# Side-chain chemistry at a minibinder interface with a bacterial transposase

A largely helical surface that mixes acidic, basic and hydrophobic side chains poses a chemical problem: a binder must cover the nonpolar patches without leaving nearby polar groups buried and unpaired. Here that surface belonged to a bacterial transposase, possibly a single domain of it, and the binder had 84 residues. All structures came from modelling, so every effect on binding is a prediction rather than a measurement.

Target sequence: MARRKFDKQFKNSAVKLILEEGYSVKEVSQELEVHANSLYRWVQEVEEYGESAFPGNGTALADAQHKIKLLEKENRYLQEELELLKKFRVFLKRSK

Starting binder: SSLLREVFFRLIRLGSPEERIDILYIQDKGIDLFESGKYSEREAAIIALKMLLEHFEEKYGDKPSESYKRVVEEIKKILKELSQ

Computed backbone of the complex, before any changes:
Amino acid sequence: MARRKFDKQFKNSAVKLILEEGYSVKEVSQELEVHANSLYRWVQEVEEYGESAFPGNGTALADAQHKIKLLEKENRYLQEELELLKKFRVFLKRSK
Amino acid sequence: SSLLREVFFRLIRLGSPEERIDILYIQDKGIDLFESGKYSEREAAIIALKMLLEHFEEKYGDKPSESYKRVVEEIKKILKELSQ
Repeated sequence: MARRKFDKQFKNSAVKLILEEGYSVKEVSQELEVHANSLYRWVQEVEEYGESAFPGNGTALADAQHKIKLLEKENRYLQEELELLKKFRVFLKRSK
Repeated sequence: SSLLREVFFRLIRLGSPEERIDILYIQDKGIDLFESGKYSEREAAIIALKMLLEHFEEKYGDKPSESYKRVVEEIKKILKELSQ
């Protein structure tokens, strides 16, 4: 089963819907049939690298360095997401 | 078109790159609350905004940036609007 591939233009357009047009990640995920996790990752990449986001066809070394930075951010974000989920549960109990 | 989209977009415009990710995540949790059927859209927005405010103070409050201050002030403004 082949994975869906997204080019740079598509990814930039999806990010624009979120950051400039005011659509939620959930709305864009449903409309474009892209997993929310991918959209968060794309937003993070555009925020960090701007026009250099989604290089794709650069040198192998440049792609590797870019990927390492992205994976480090994703790891940090997953840890923060875990903390947010814990906080969310506690907050709901207090708010009822 | 929803209350959650409108009020959170006001915050997205004000946040730093890192802050925007947190705002987007909590917006989606607010949408989950509304879609659960247990909360009105207004209630879900209030809960999400209060959680965001608490999260911002815990994460950014020790070294508050100008974007942090703008976001926090806007959250408080929206919460006041929603209480009426």

Each mutant was made from, and compared with, the best design so far, called the template. Edits always refer to the binder.

## The middle of binder helix 2 and the face of helix 1

The first mutant was Leu24→Val/Tyr25→Ala/Asp32→Lys. Leu24 had touched target Ile18 and Val25 and made a backbone hydrogen bond to Tyr40; Tyr25 had lain against target Tyr40, Glu81 and Leu84; Asp32 had paired with target Lys26. The mutant was predicted to bind worse and could not be placed reliably. Lost packing or charge repulsion could have been responsible, but the edits were not separated.

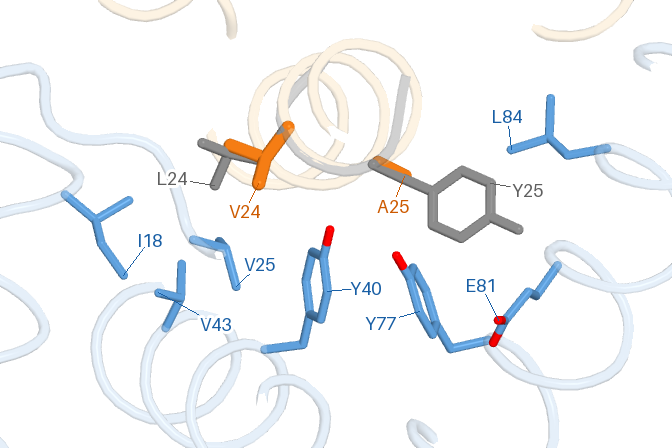
Tyr25→Ala and Leu24→Val overlaid on the template pose near target Ile18, Val25 and Tyr40, with old side chains gray, new ones orange and target residues blue. Here and below, any dashes link polar atoms that lie close in one sampled model; the text goes by what most predictions agree on, which may be fewer bonds.

Asp28→Val replaced a residue that hydrogen-bonded to target Tyr40 and the backbone of target Lys26. Predicted binding was worse, with no dependable pose. Valine's side chain cannot accept hydrogen bonds, which probably left those donors unsatisfied.

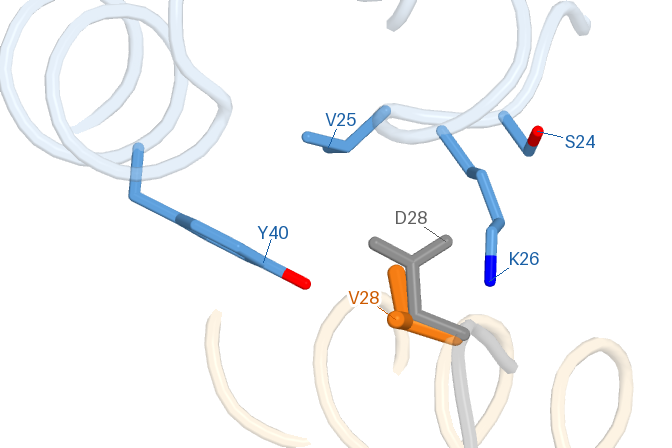
Asp28→Val overlaid on the template pose beside target Lys26 and Tyr40.

Leu24→Phe enlarged the side chain facing target Ile18 and Val25. This mutant was also predicted to bind worse, and its placement was uncertain. A rigid ring may not have fitted the space that leucine occupied.

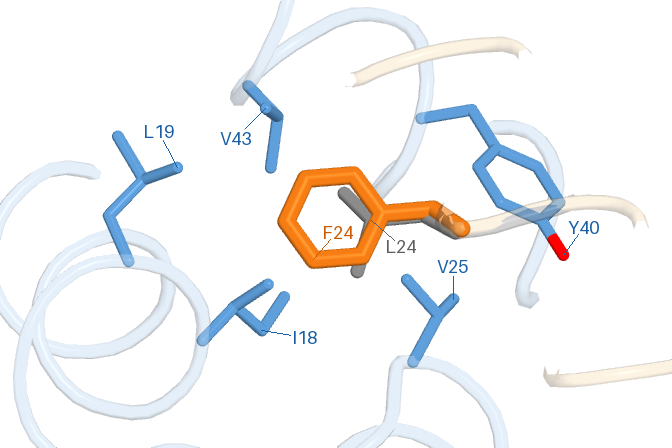
Leu24→Phe near target Ile18, Val25 and Tyr40.

In helix 1, Arg5→Met altered a residue that rested on target Gly22 and Tyr23 and formed a salt bridge with Glu27. The prediction was for worse binding, and no trustworthy complex emerged. Methionine is long but uncharged, so loss of the salt bridge was a plausible cause.

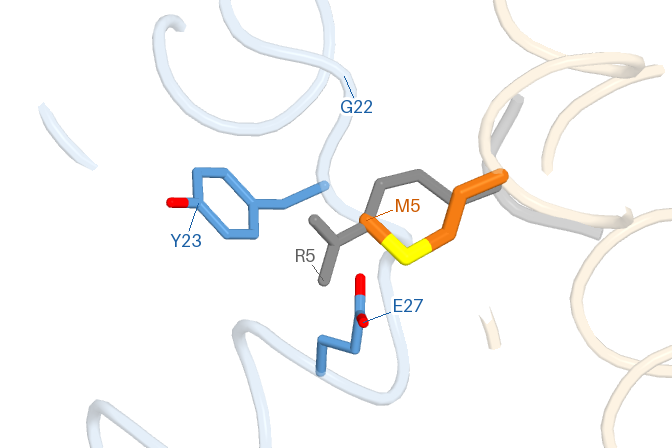
Arg5→Met beside target Gly22, Tyr23 and Glu27.

Phe9→Asn/Leu24→Gly/Gln27→Arg changed the residues touching target Glu20–Gly22, Ile18 and Val25, and Ser24, respectively. The combination was predicted to bind worse and had no well-defined pose. It removed two hydrophobic side chains and put glycine in a helix, though no single edit could be blamed.

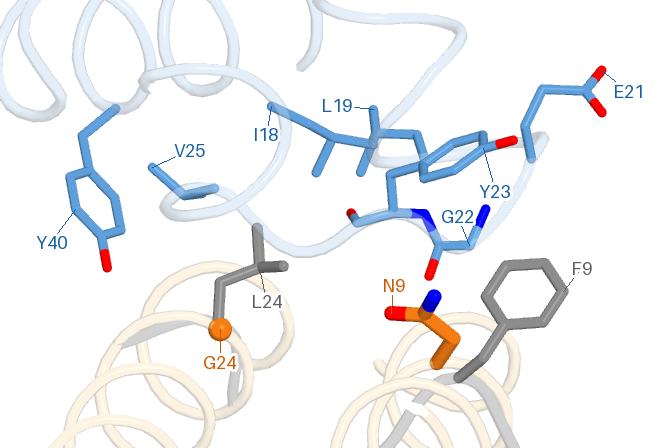
Phe9→Asn and Leu24→Gly overlaid on the template pose near target Ile18, Gly22 and Val25.

## Opposite target Glu47 and Glu81

Arg20→Lys kept a positive charge where arginine had formed a salt bridge with target Glu47. The mutant was predicted to bind better and became the template. Lys20 retained the bridge and also lay against Glu47, while binder Glu54 gained contact with target Phe91. The slimmer cation may have allowed a closer fit.

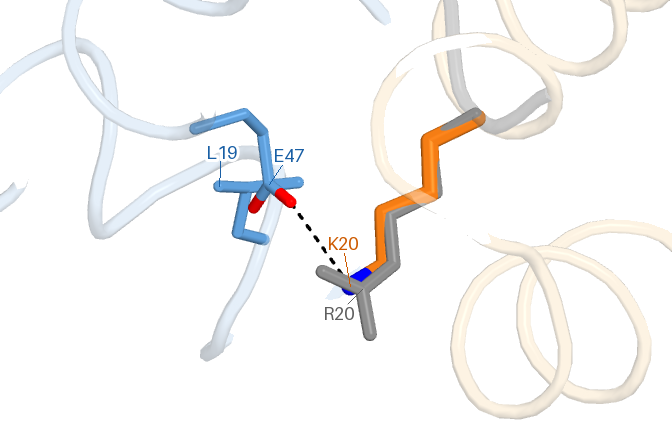
Arg20→Lys with target Leu19 and Glu47.

Tyr25→Lys exchanged the ring that had contacted target Tyr40, Glu81 and Leu84. Better binding was predicted, and this edit too was carried forward. Lys25 gave up Leu84 but stayed against Tyr40 and formed a salt bridge with Glu81. Its hydrocarbon stem probably supplied packing while its tip complemented the acid.

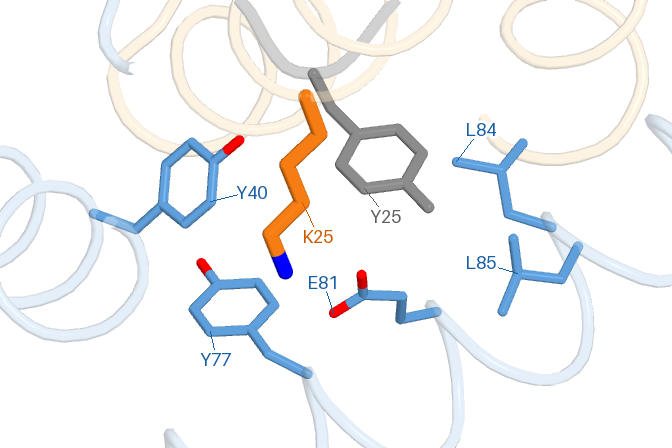
Tyr25→Lys among target Tyr40, Glu81 and Leu84.

## Along target Leu19 to Gly22

Ile12→Val shortened a side chain that only grazed target Leu19. Predicted binding was essentially unchanged, and the template was kept. Val12 remained just as peripheral, although binder Lys20 gained contact with Leu19. The missing methyl group had apparently contributed little.

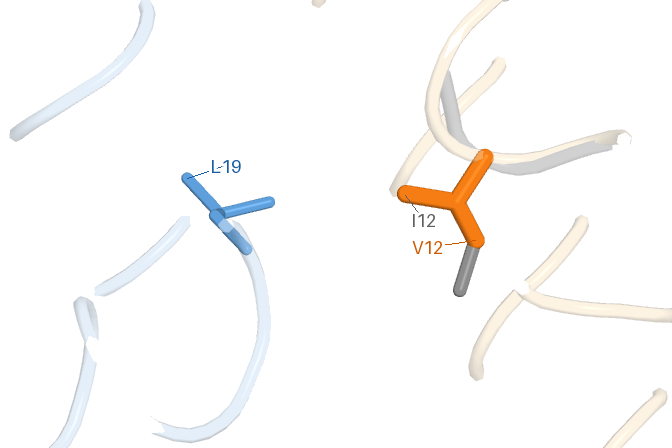
Ile12→Val near target Leu19.

Phe9→Arg put a charge in place of a ring that, in this template, touched target Glu20 and Gly22. The mutant was predicted to bind far worse. Arg9 contacted only Gly22 and made no salt bridge with the neighbouring glutamates, suggesting that this position depended on nonpolar packing.

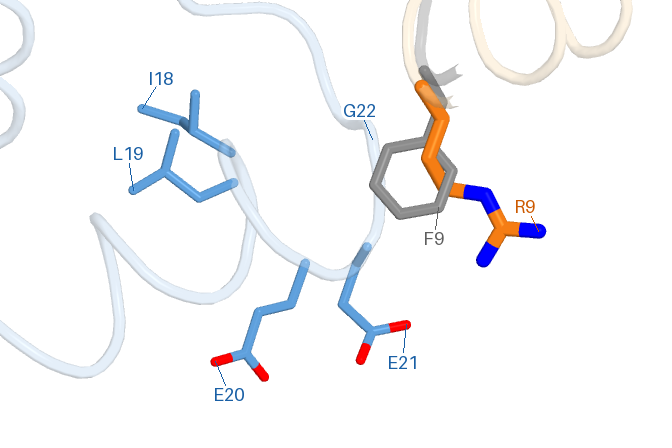
Phe9→Arg beside target Glu20, Glu21 and Gly22.

## Around target Lys26 and the adjoining loop

Asp28→Phe introduced a ring where aspartate had nestled against target Val25 and Lys26, hydrogen-bonding to the Lys26 backbone and Tyr40. Far worse binding was predicted, with no credible pose. Like valine, phenylalanine could not replace those bonds, and its bulk may have added crowding.

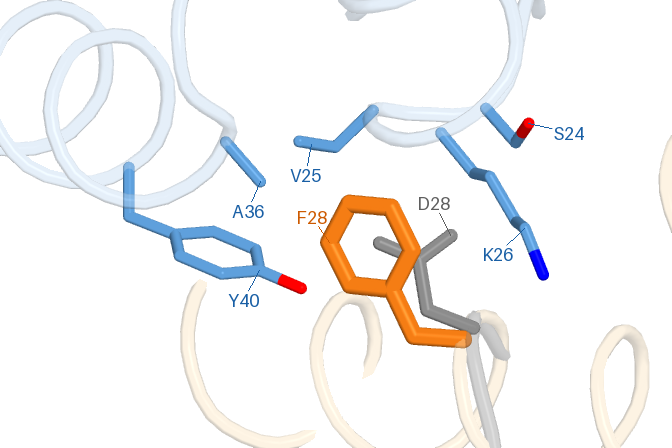
Asp28→Phe overlaid on the template pose near target Val25, Lys26 and Tyr40.

Asp32→Arg reversed the charge of a salt-bridge partner of target Lys26. This mutant was predicted to bind far worse and could not be positioned with confidence. An attraction had presumably become a repulsion, as may also have happened with lysine in the first mutant.

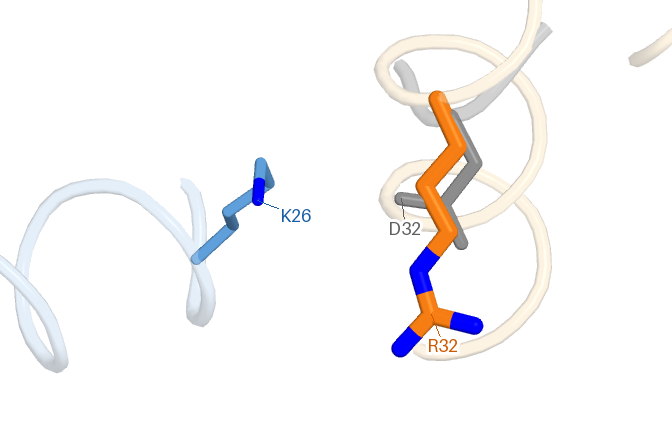
Asp32→Arg opposite target Lys26.

Phe9→Leu/Gly15→Ala/Glu35→Trp combined edits at three sites. Phe9 had touched target Glu20 and Gly22, the loop residue Gly15 had no persistent partner, and Glu35 had paired with target Lys26. The mutant was predicted to bind far better and became the template. Leu9 reached target Glu21 as well, Ala15 made no steady contact, and Trp35 traded the salt bridge for packing against target Lys26 and Glu27. Hydrogen bonds formed from binder Ser1 to target Glu27, from binder Gln27 to the target Gly22 backbone, and from the binder Leu24 backbone to target Tyr40, while binder Met51 lost target Leu84. The binder may have seated more snugly, but this mutant alone could not apportion credit.

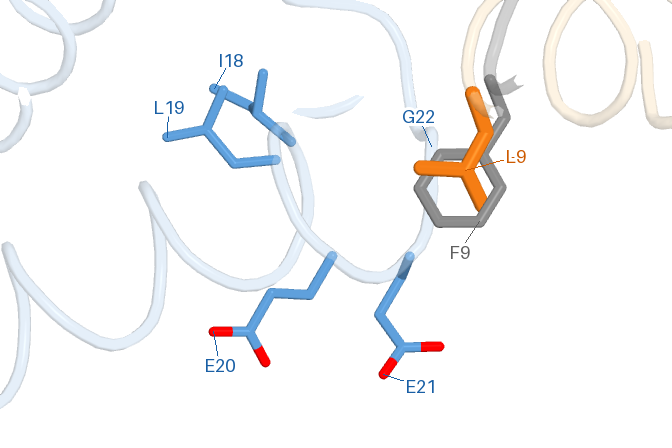
Phe9→Leu beside target Glu20, Glu21 and Gly22.

Asp28→Leu replaced an aspartate that now hydrogen-bonded to the backbones of both target Val25 and Lys26, as well as to Tyr40. Predicted binding was far worse, and the pose was unresolved. Leucine roughly resembles aspartate in shape, so the missing carboxylate was the likelier cause than size.

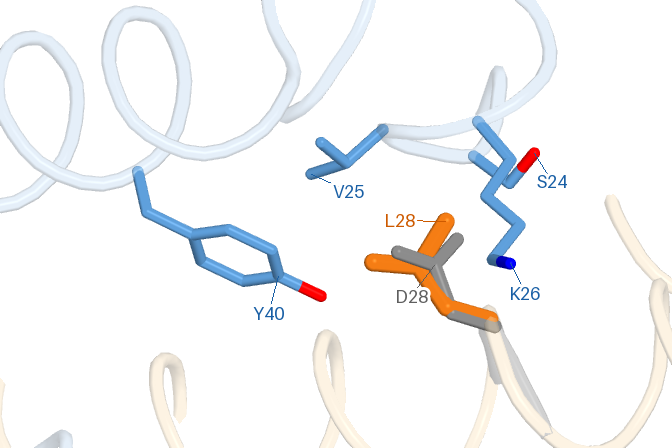
Asp28→Leu overlaid on the template pose near target Val25, Lys26 and Tyr40.

## The length of binder helix 2 and its neighbour, helix 1

Ile21→Trp/Asp28→Gln/Lys29→Phe altered the same aspartate, together with Ile21, which touched target Val43 and Gln44, and Lys29, which lay on target Phe88. The mutant was predicted to bind far worse and gave no reliable complex. Glutamine is polar but longer and neutral, and may have missed aspartate's partners; either new ring could also have interfered.

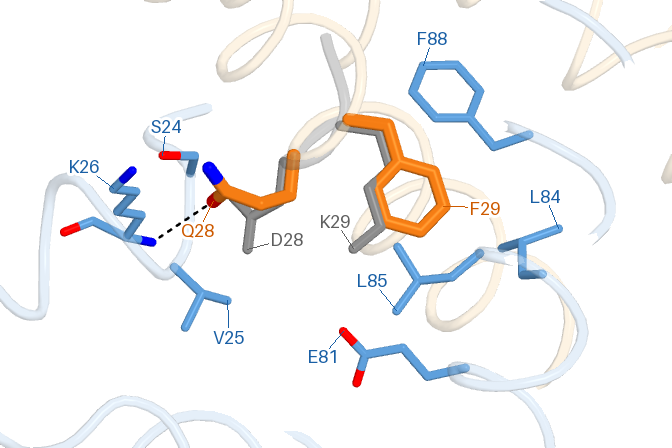
Asp28→Gln and Lys29→Phe near target Lys26, Leu84 and Phe88.

Pro17→Val/Leu24→Met/Leu33→Ser changed residues contacting target Glu47, Ile18 and Tyr40, and Leu92, respectively. Here too the prediction was far worse binding, without a settled pose. Serine offered little nonpolar surface and methionine differed from leucine in shape, but their effects could not be distinguished from that of replacing proline.

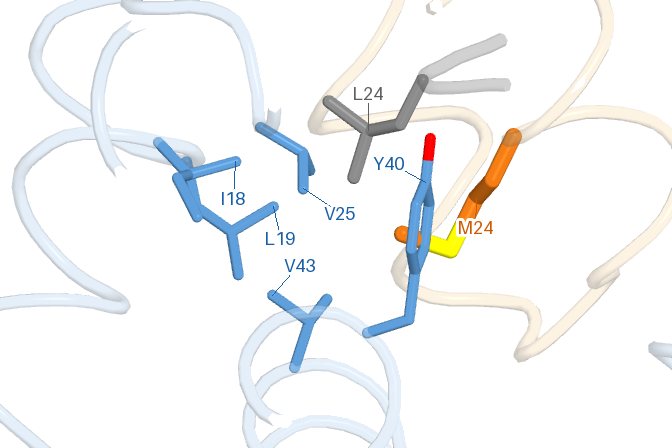
Leu24→Met overlaid on the template pose near target Ile18, Val25 and Tyr40.

Leu9→Phe restored the original ring where leucine touched target Glu20, Glu21 and Gly22, leaving Ala15 and Trp35 in place. The mutant was predicted to bind far worse. Phe9 lost Glu21, and the hydrogen bonds from binder Ser1, Leu24 and Gln27 disappeared, although binder Lys25 and Met51 gained contacts with target Tyr77 and Leu84, respectively. This reversal isolated leucine as important in this background, probably because its smaller side chain let the binder sit closer to the target loop.

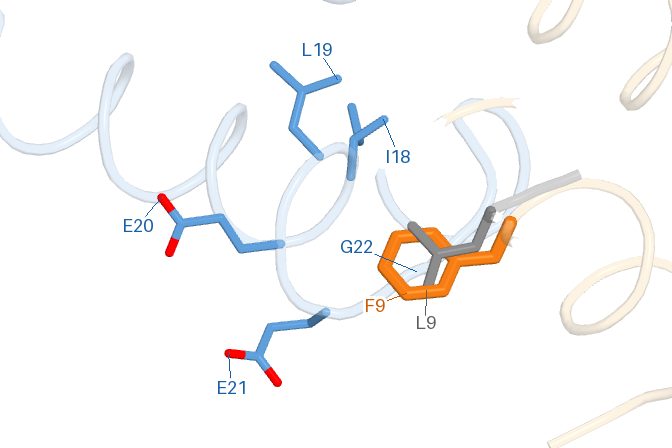
Leu9→Phe beside target Glu20, Glu21 and Gly22.

## The interface as a whole

The best design carried Phe9→Leu/Gly15→Ala/Arg20→Lys/Tyr25→Lys/Glu35→Trp. It had a confidently modelled interface and was predicted to bind far better than the starting binder.

Final binder: SSLLREVFLRLIRLASPEEKIDILKIQDKGIDLFWSGKYSEREAAIIALKMLLEHFEEKYGDKPSESYKRVVEEIKKILKELSQ

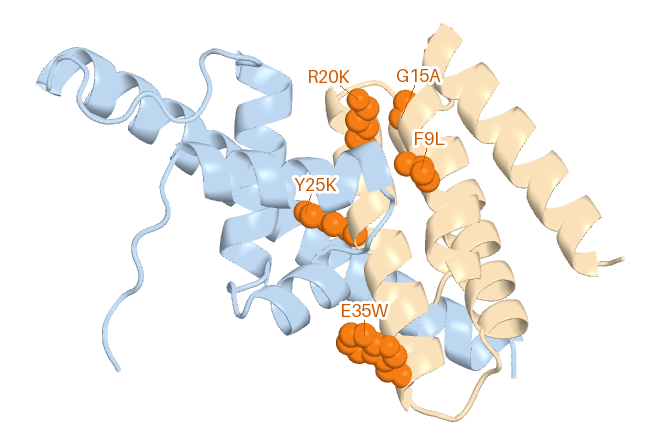
The final complex, with the target pale blue, the binder pale orange and side chains that differ from the start as orange spheres.

The predictions favored a binder that met the target's Val25–Lys26 backbone and Tyr40 with a short hydrogen-bond acceptor, Asp28, and kept an acid, Asp32, opposite target Lys26. Toward the target's acids they favored cations: Arg5 for Glu27, Lys20 for Glu47 and Lys25 near Glu81. Medium-sized aliphatic side chains suited binder positions 9 and 24, with leucine preferred at both, against target Glu20–Gly22 and Ile18, respectively.

Trp35 and Ala15 were compatible with this arrangement, but neither was tested alone. Binder helix 3 was never edited; in the model, its Met51 covered target Phe88 and Phe91, while Glu54, Glu58 and Lys59 paired with target Arg94, Lys87 and Glu80.

The predictions argued against hydrophobic residues at binder position 28, positive charge at 32, loss of the charge at 5, arginine at 9, and phenylalanine at 9 or 24.